# Substitutions in a minibinder against a Carnobacteriaceae thiol peroxidase

The target was a thiol peroxidase from Carnobacteriaceae: MYVTRLLKKYLLLGEQPILHEMAPNFNGVTSKGDAISLEQLKGKVTIISVIPNINTPVCDMQTRAFNKQVSELNDVTLVTVAKNTPEEFNNWCASKGVDMIMLPDIEKNFGMAYGIVMDELDVLARSVFVIDKEGRLAYIEIVPKMTQEPDYEKALEVAKELVG

The starting minibinder was: QQQQQGGGRRRRINDALDYAEDLAEILAMYIWQRINAFFKRLLKRLSGRQRRRARRAQFRAHEAVQRPFIRFRNFLERIRAAQ

Here is the predicted structure of the unmutated complex.
Amino acid sequence: MYVTRLLKKYLLLGEQPILHEMAPNFNGVTSKGDAISLEQLKGKVTIISVIPNINTPVCDMQTRAFNKQVSELNDVTLVTVAKNTPEEFNNWCASKGVDMIMLPDIEKNFGMAYGIVMDELDVLARSVFVIDKEGRLAYIEIVPKMTQEPDYEKALEVAKELVG
Amino acid sequence: QQQQQGGGRRRRINDALDYAEDLAEILAMYIWQRINAFFKRLLKRLSGRQRRRARRAQFRAHEAVQRPFIRFRNFLERIRAAQ
């Protein structure tokens, strides 16, 4: 699978997950030092918002858009994933006055498990995943153009249906 | 034949618009990184109310850098829709 930036196609490393199957396992530490894993997310619907770099305009818009709209939902967990450092995430949250679950994927454990590491650029492709209460993938969007926003409405609609 | 030529032209125009949009985001990121480096240094020297004021200024500066990019991207979308 490829994603495009400056008219160049970048191969996504790893194997992309399959809709309706168990989401690939991951374990990590949030930017605040809390353990996070797929197993801990079970029992609630989760939106995983993946961005290349929190400090770019489109990444900033995606992160803030999901934070706003998920805050209007009951029982949905929002996790934001990028290769940014914990310090970068914490500084961004402080500057925006928000408290969000941020997963620094510097070692690419999440990125390789979900097949979204961009070759050469070494960042995660812009993506959105919705995981149901049992840990199965209900929505997969890997954005083909790096500056294009994901379809927030579709992702949120799937999450709403899963909550009931 | 005219449809084939029109399809190729539309693709070339869309490629140019995509390239311009990507460059605009890279420029916005570069500008923000330099401005934000200043805010990071400033915030290390401040505490209490002054630090809170500087963080609000940091937020507004970030918004100001992003606004021209958002307006430009919206303009490019209107061009894409008109084809």

All structures and effects on binding were computed rather than measured, and reflect how a predictive model judged each interface.

## F59G

With F59G, predicted binding went up. In the binder's second helix, Phe59 had rested against the target's Lys96, whereas glycine only grazed Ser95 and Lys96. The binder's His62 traded its hydrogen bond to Lys96 for one to the backbone of target Asn55, and binder Glu63 no longer sat close to the like-charged target Asp60. Removing the ring may have let the helix settle more comfortably. This variant became the running best.

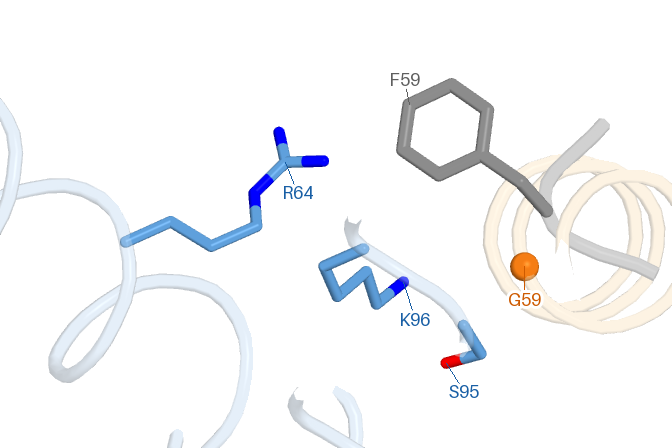
F59G beside target Arg64, Ser95 and Lys96, with the old side chain in gray, the new one in orange and target residues in blue. Each close-up shows one of several predicted models, with close polar atoms joined by dashes; only those that persist from model to model count as bonds in the text.

## F69V

For F69V, modelled binding moved in neither direction. Phe69, in the second helix, had covered the target's Pro57 and Val58, while valine reached only Pro57. Some contacts elsewhere lapsed, but binder Arg73 gained a hydrogen bond to the backbone of target Thr147, perhaps in compensation. Phe69 was retained.

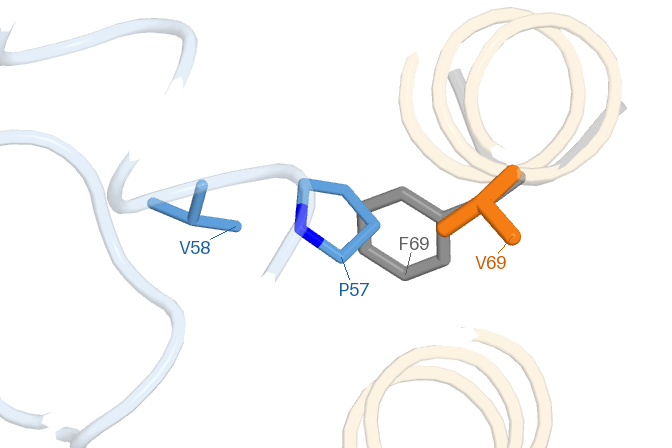
F69V with target Pro57 and Val58.

## E63L

When E63L was examined, predicted binding was essentially unaffected. The second helix lost its salt bridges from Glu63 to the target's Arg64 and Lys96, and leucine merely brushed those residues and Asp60. The bridges apparently contributed little net benefit, as is common for ion pairs exposed to water. The running best stood.

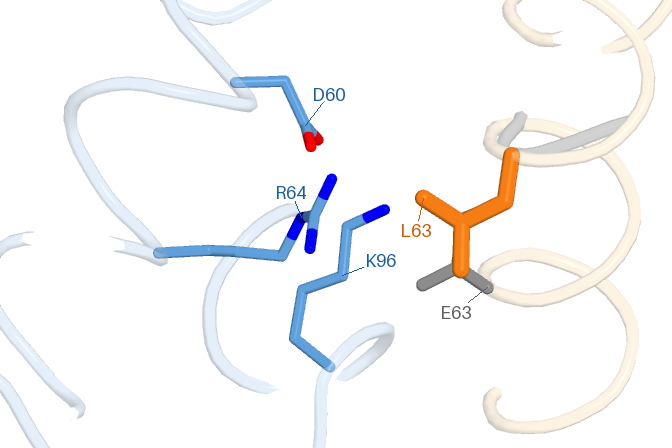
E63L with target Asp60, Arg64 and Lys96.

## Y19E

The computed verdict on Y19E was detrimental. Tyr19, in the first helix, had lain against both Leu6 and Leu7 in a target loop, but glutamate kept only Leu7. A charged side chain probably covered these leucines poorly, and a new hydrogen bond from binder Glu21 to target Thr147 did not make up the difference. Tyr19 was kept.

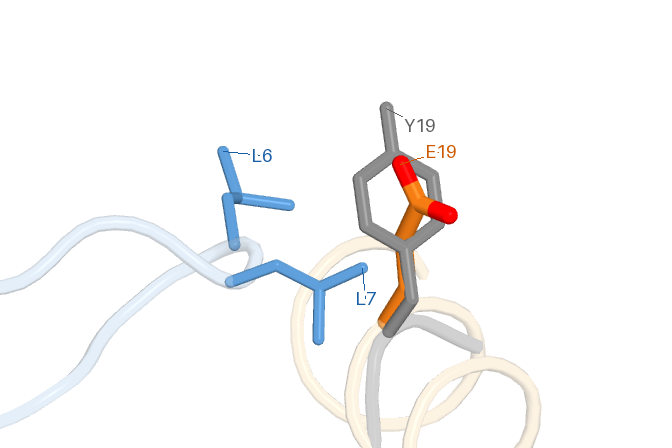
Y19E with target Leu6 and Leu7.

## Q2N

With Q2N, predicted binding stayed put. Neither glutamine nor the shorter asparagine made lasting contact with the target from the start of the first helix, and the substitution was not adopted.

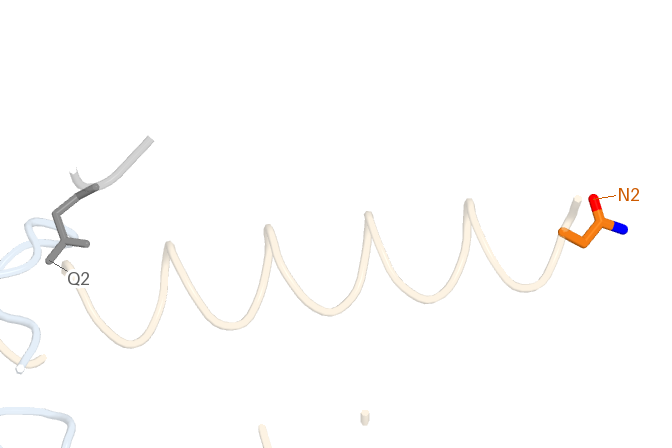
Q2N, with the old binder laid onto the new pose and no target residue near enough to draw.

## Q2P

For Q2P, modelled binding showed no clear shift. Proline also stayed clear of the target, and although it disrupts the middle of a helix, it is often tolerated in the first turn. Gln2 remained.

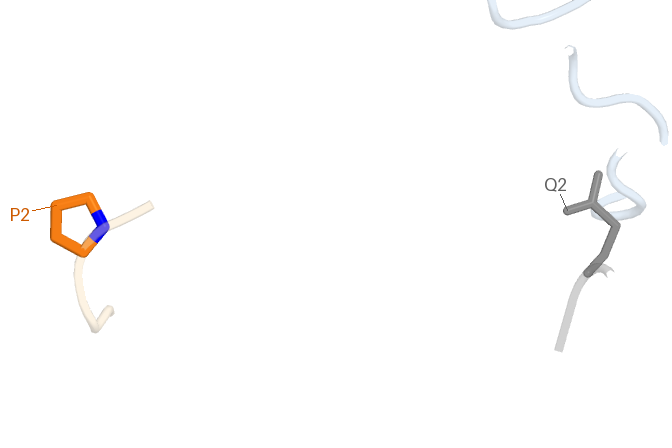
Q2P, with the old binder overlaid on the new pose and no target residue within drawing range.

## D22Y and R55H

Examined together, D22Y and R55H diminished predicted binding. Asp22, in the first helix, had hydrogen-bonded to the target's Thr147 and Leu6 backbone; tyrosine still touched Leu6 but made neither bond. In the second helix, His55 lost arginine's hydrogen bond to target Asn91, while keeping contact with Ala94 and adding Ser95. The binder's Tyr19, Leu23 and Glu25 also lost some packing. This suggested a loosened first helix, although neither substitution could be blamed alone. Both were discarded.

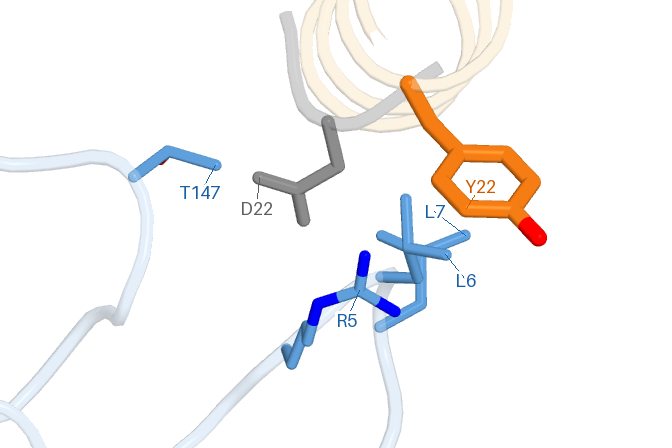
D22Y with target Arg5, Leu6, Leu7 and Thr147.

## E25R

The prediction for E25R was strongly detrimental. Glu25, in the first helix, had nestled among the target's Thr56, Pro57, Val58 and Thr147, hydrogen-bonding to the Val58 backbone. With arginine, the binder could not be placed reliably, so no new contacts could be read. A longer, positive side chain plausibly could not replace a hydrogen-bond acceptor in that niche. Glu25 was retained.

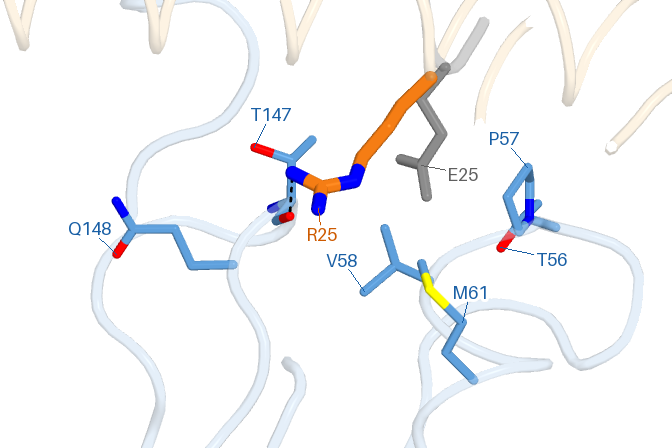
E25R with target Thr56, Pro57, Val58, Met61, Thr147 and Gln148.

## E25D and G59H

With E25D and G59H, predicted binding went down. The binder adopted a different pose, in which Asp25 left the target's Thr56, Pro57 and Val58 and hydrogen-bonded to Thr147 and the Leu6 backbone. His59 lacked even glycine's light contact with target Ser95 and Lys96. Aspartate may have been too short for the original niche, or renewed bulk at position 59 may have interfered. The pair was not carried forward.

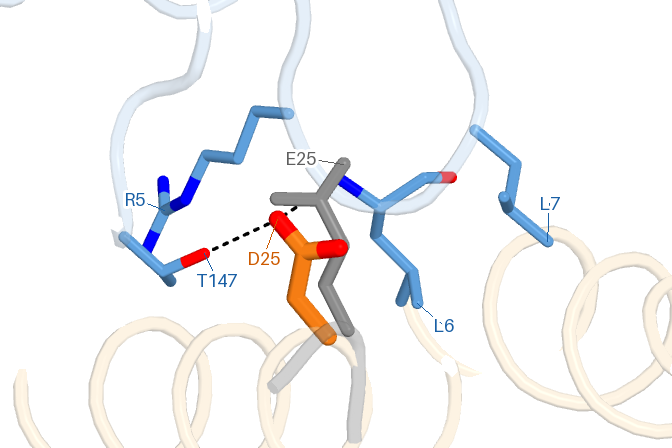
E25D with target Arg5, Leu6, Leu7 and Thr147, the old binder laid onto the new pose.

## W32I

For W32I, the direction of modelled binding was upward. Trp32, in the first helix, had only skimmed the target's loop residue Asn55, whereas isoleucine fitted against it. The binder's Asn36 and Gln66 gained hydrogen bonds to target Asn55 and Asp60, respectively, and its Lys40 formed a salt bridge with target Glu87. Although binder Glu21 and His62 lost contacts, the smaller side chain seemingly let this stretch of helix approach more closely. The variant became the running best.

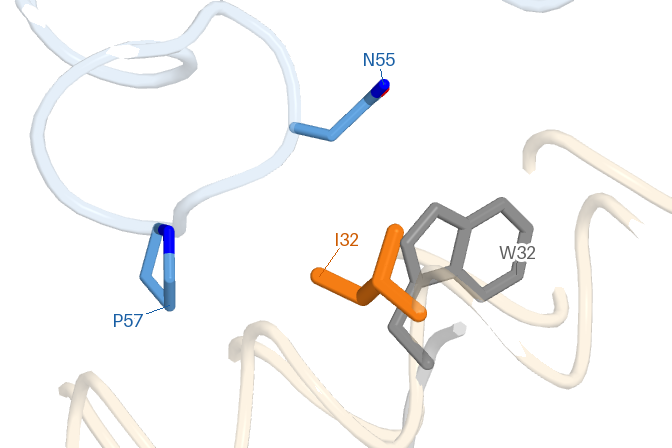
W32I with target Asn55 and Pro57.

## E63D and Q66V

When E63D and Q66V were examined together, predicted binding was enhanced. Glu63 had no persistent contact in the running best, but Asp63 formed salt bridges with the target's Arg64 and Lys96, despite lying near the like-charged Asp60. A turn further along the second helix, Val66 gave up glutamine's hydrogen bond to target Asp60 while still resting on Pro57 and Asp60. Shorter side chains may have suited this helical target surface, but their separate contributions were unresolved. Both entered the running best.

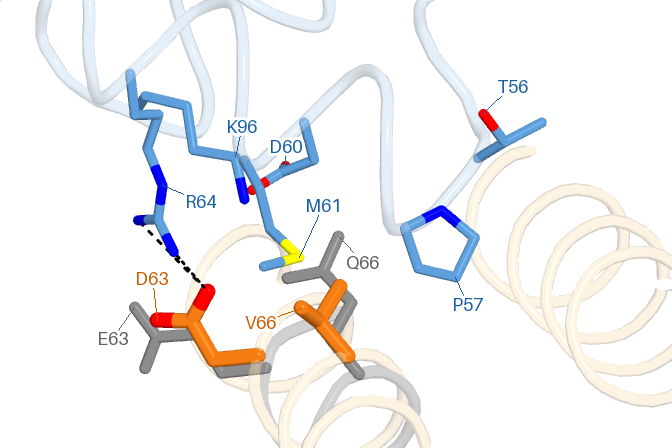
Q66V and E63D with target Pro57, Asp60, Arg64 and Lys96 among the residues drawn.

## F69P and R73F

The combination of F69P and R73F was predicted to be inconsequential. In the second helix, Pro69 kept contact with target Pro57 but lost Val58. Phe73 exchanged arginine's contact with target Met61 and salt bridge to Glu149 for packing against Val58 and Thr147, and hydrogen bonds shifted along the first helix. The new ring may have replaced the old one over Val58, though the contacts did not explain why a proline within the helix was tolerated. Neither substitution was kept.

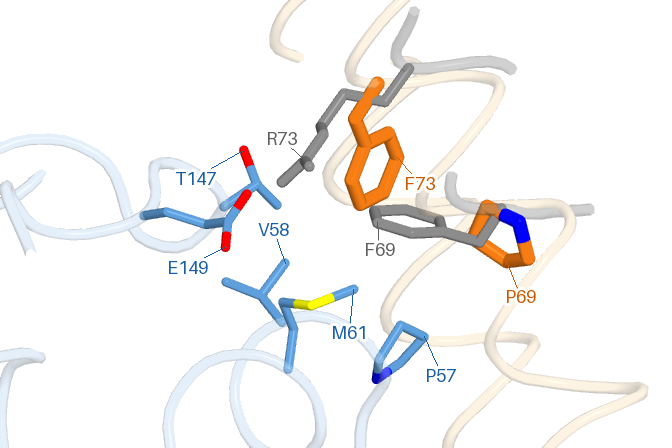
R73F and F69P with target Pro57, Val58, Met61, Thr147 and Glu149.

## I70V

With I70V, expected binding held steady. Both branched side chains met the target's Met61 from the second helix, and binder Val66 now touched it too, so the methionine apparently stayed adequately covered. Ile70 remained.

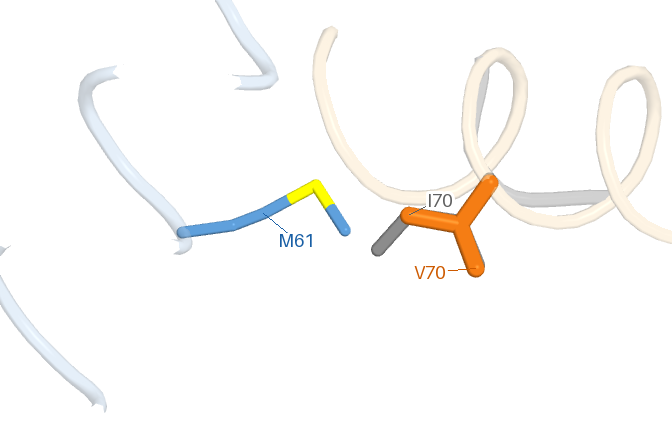
I70V with target Met61.

## D18E

For D18E, modelled binding moved neither up nor down. Glutamate preserved this first-helix position's packing and salt bridge with target Lys145 and also reached Leu7, suggesting that either acid could serve. The running best was unchanged.

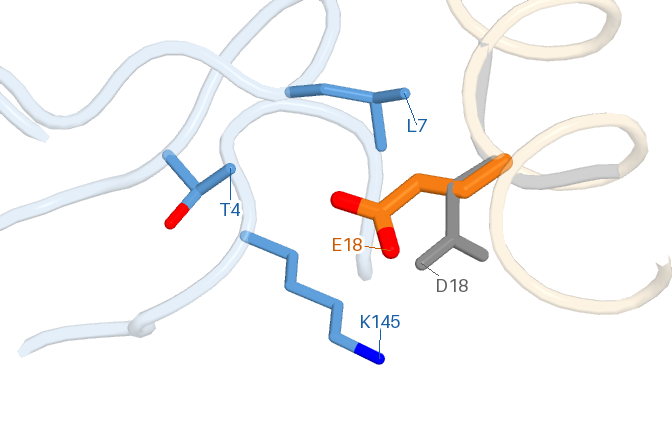
D18E with target Thr4, Leu7 and Lys145.

## R56M

On examination, R56M left predicted binding about the same. Arg56, in the second helix, had made only glancing contact with target Ser95, and methionine made none that lasted, so there was probably little to lose. Arg56 was retained.

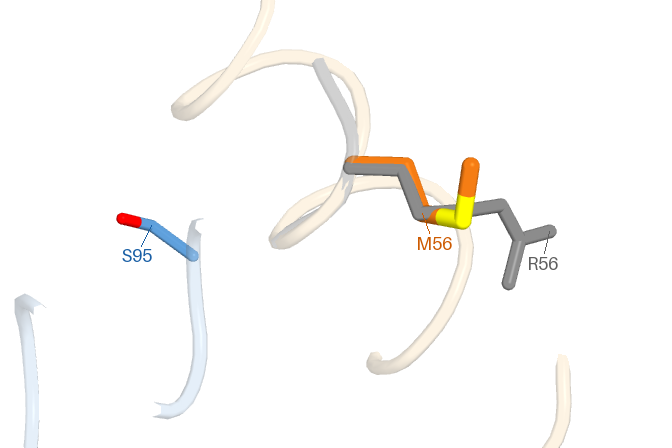
R56M with target Ser95.

## R55Y

The computed verdict on R55Y was beneficial. Tyrosine gave up arginine's hydrogen bond to target Asn91 but lay across Ser95 as well as Ala94, and binder Glu21 regained contact with target Thr147. A broad ring may have suited these small helical residues. Histidine had made similar contacts in a poorer variant, but alongside D22Y and in an earlier background. R55Y was carried forward.

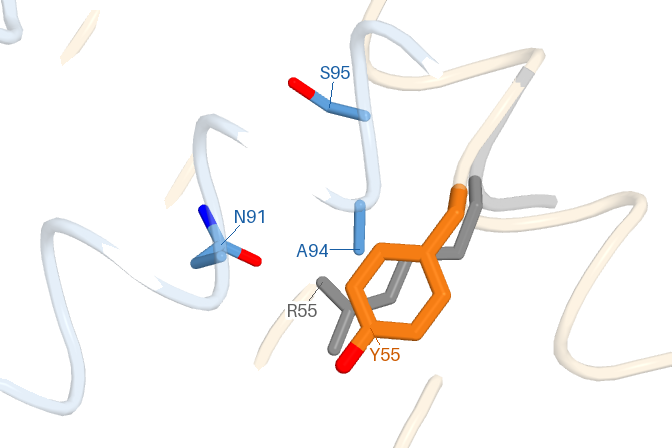
R55Y with target Asn91, Ala94 and Ser95.

## W32I, R55Y, F59G, E63D and Q66V combined

The overall best design had a confidently modelled interface and was predicted to bind far better than the start: QQQQQGGGRRRRINDALDYAEDLAEILAMYIIQRINAFFKRLLKRLSGRQRRRAYRAQGRAHDAVVRPFIRFRNFLERIRAAQ

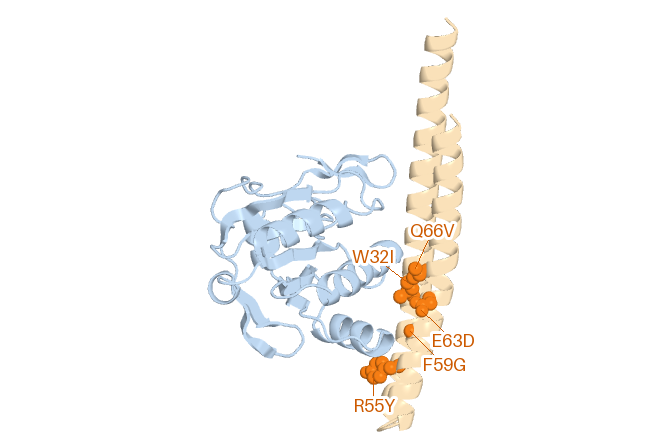
The final complex, with the target in pale blue, the binder in pale orange and side chains that differ from the start as orange spheres.

On the binder's first helix, the predictions favored glutamate at position 25, set among the target's Thr56, Pro57, Val58 and Thr147. They also favored an aromatic ring at 19 over target Leu6 and Leu7, and a compact hydrophobic residue at 32 against target Asn55. Either acid served at 18 opposite target Lys145, and the best design kept the hydrogen bonds of its Asp22.

On the second helix, they favored tyrosine at 55 over target Ala94 and Ser95, glycine at 59, and the pairing of Asp63 with Val66 facing target Pro57, Asp60, Arg64 and Lys96. Hydrophobic residues at 69 and 70 covered target Pro57, Val58 and Met61 with some freedom in size, while the changes at 2 and 56 mattered little. The predictions argued most strongly against arginine at 25, and also against glutamate at 19 and the combinations D22Y with R55H and E25D with G59H.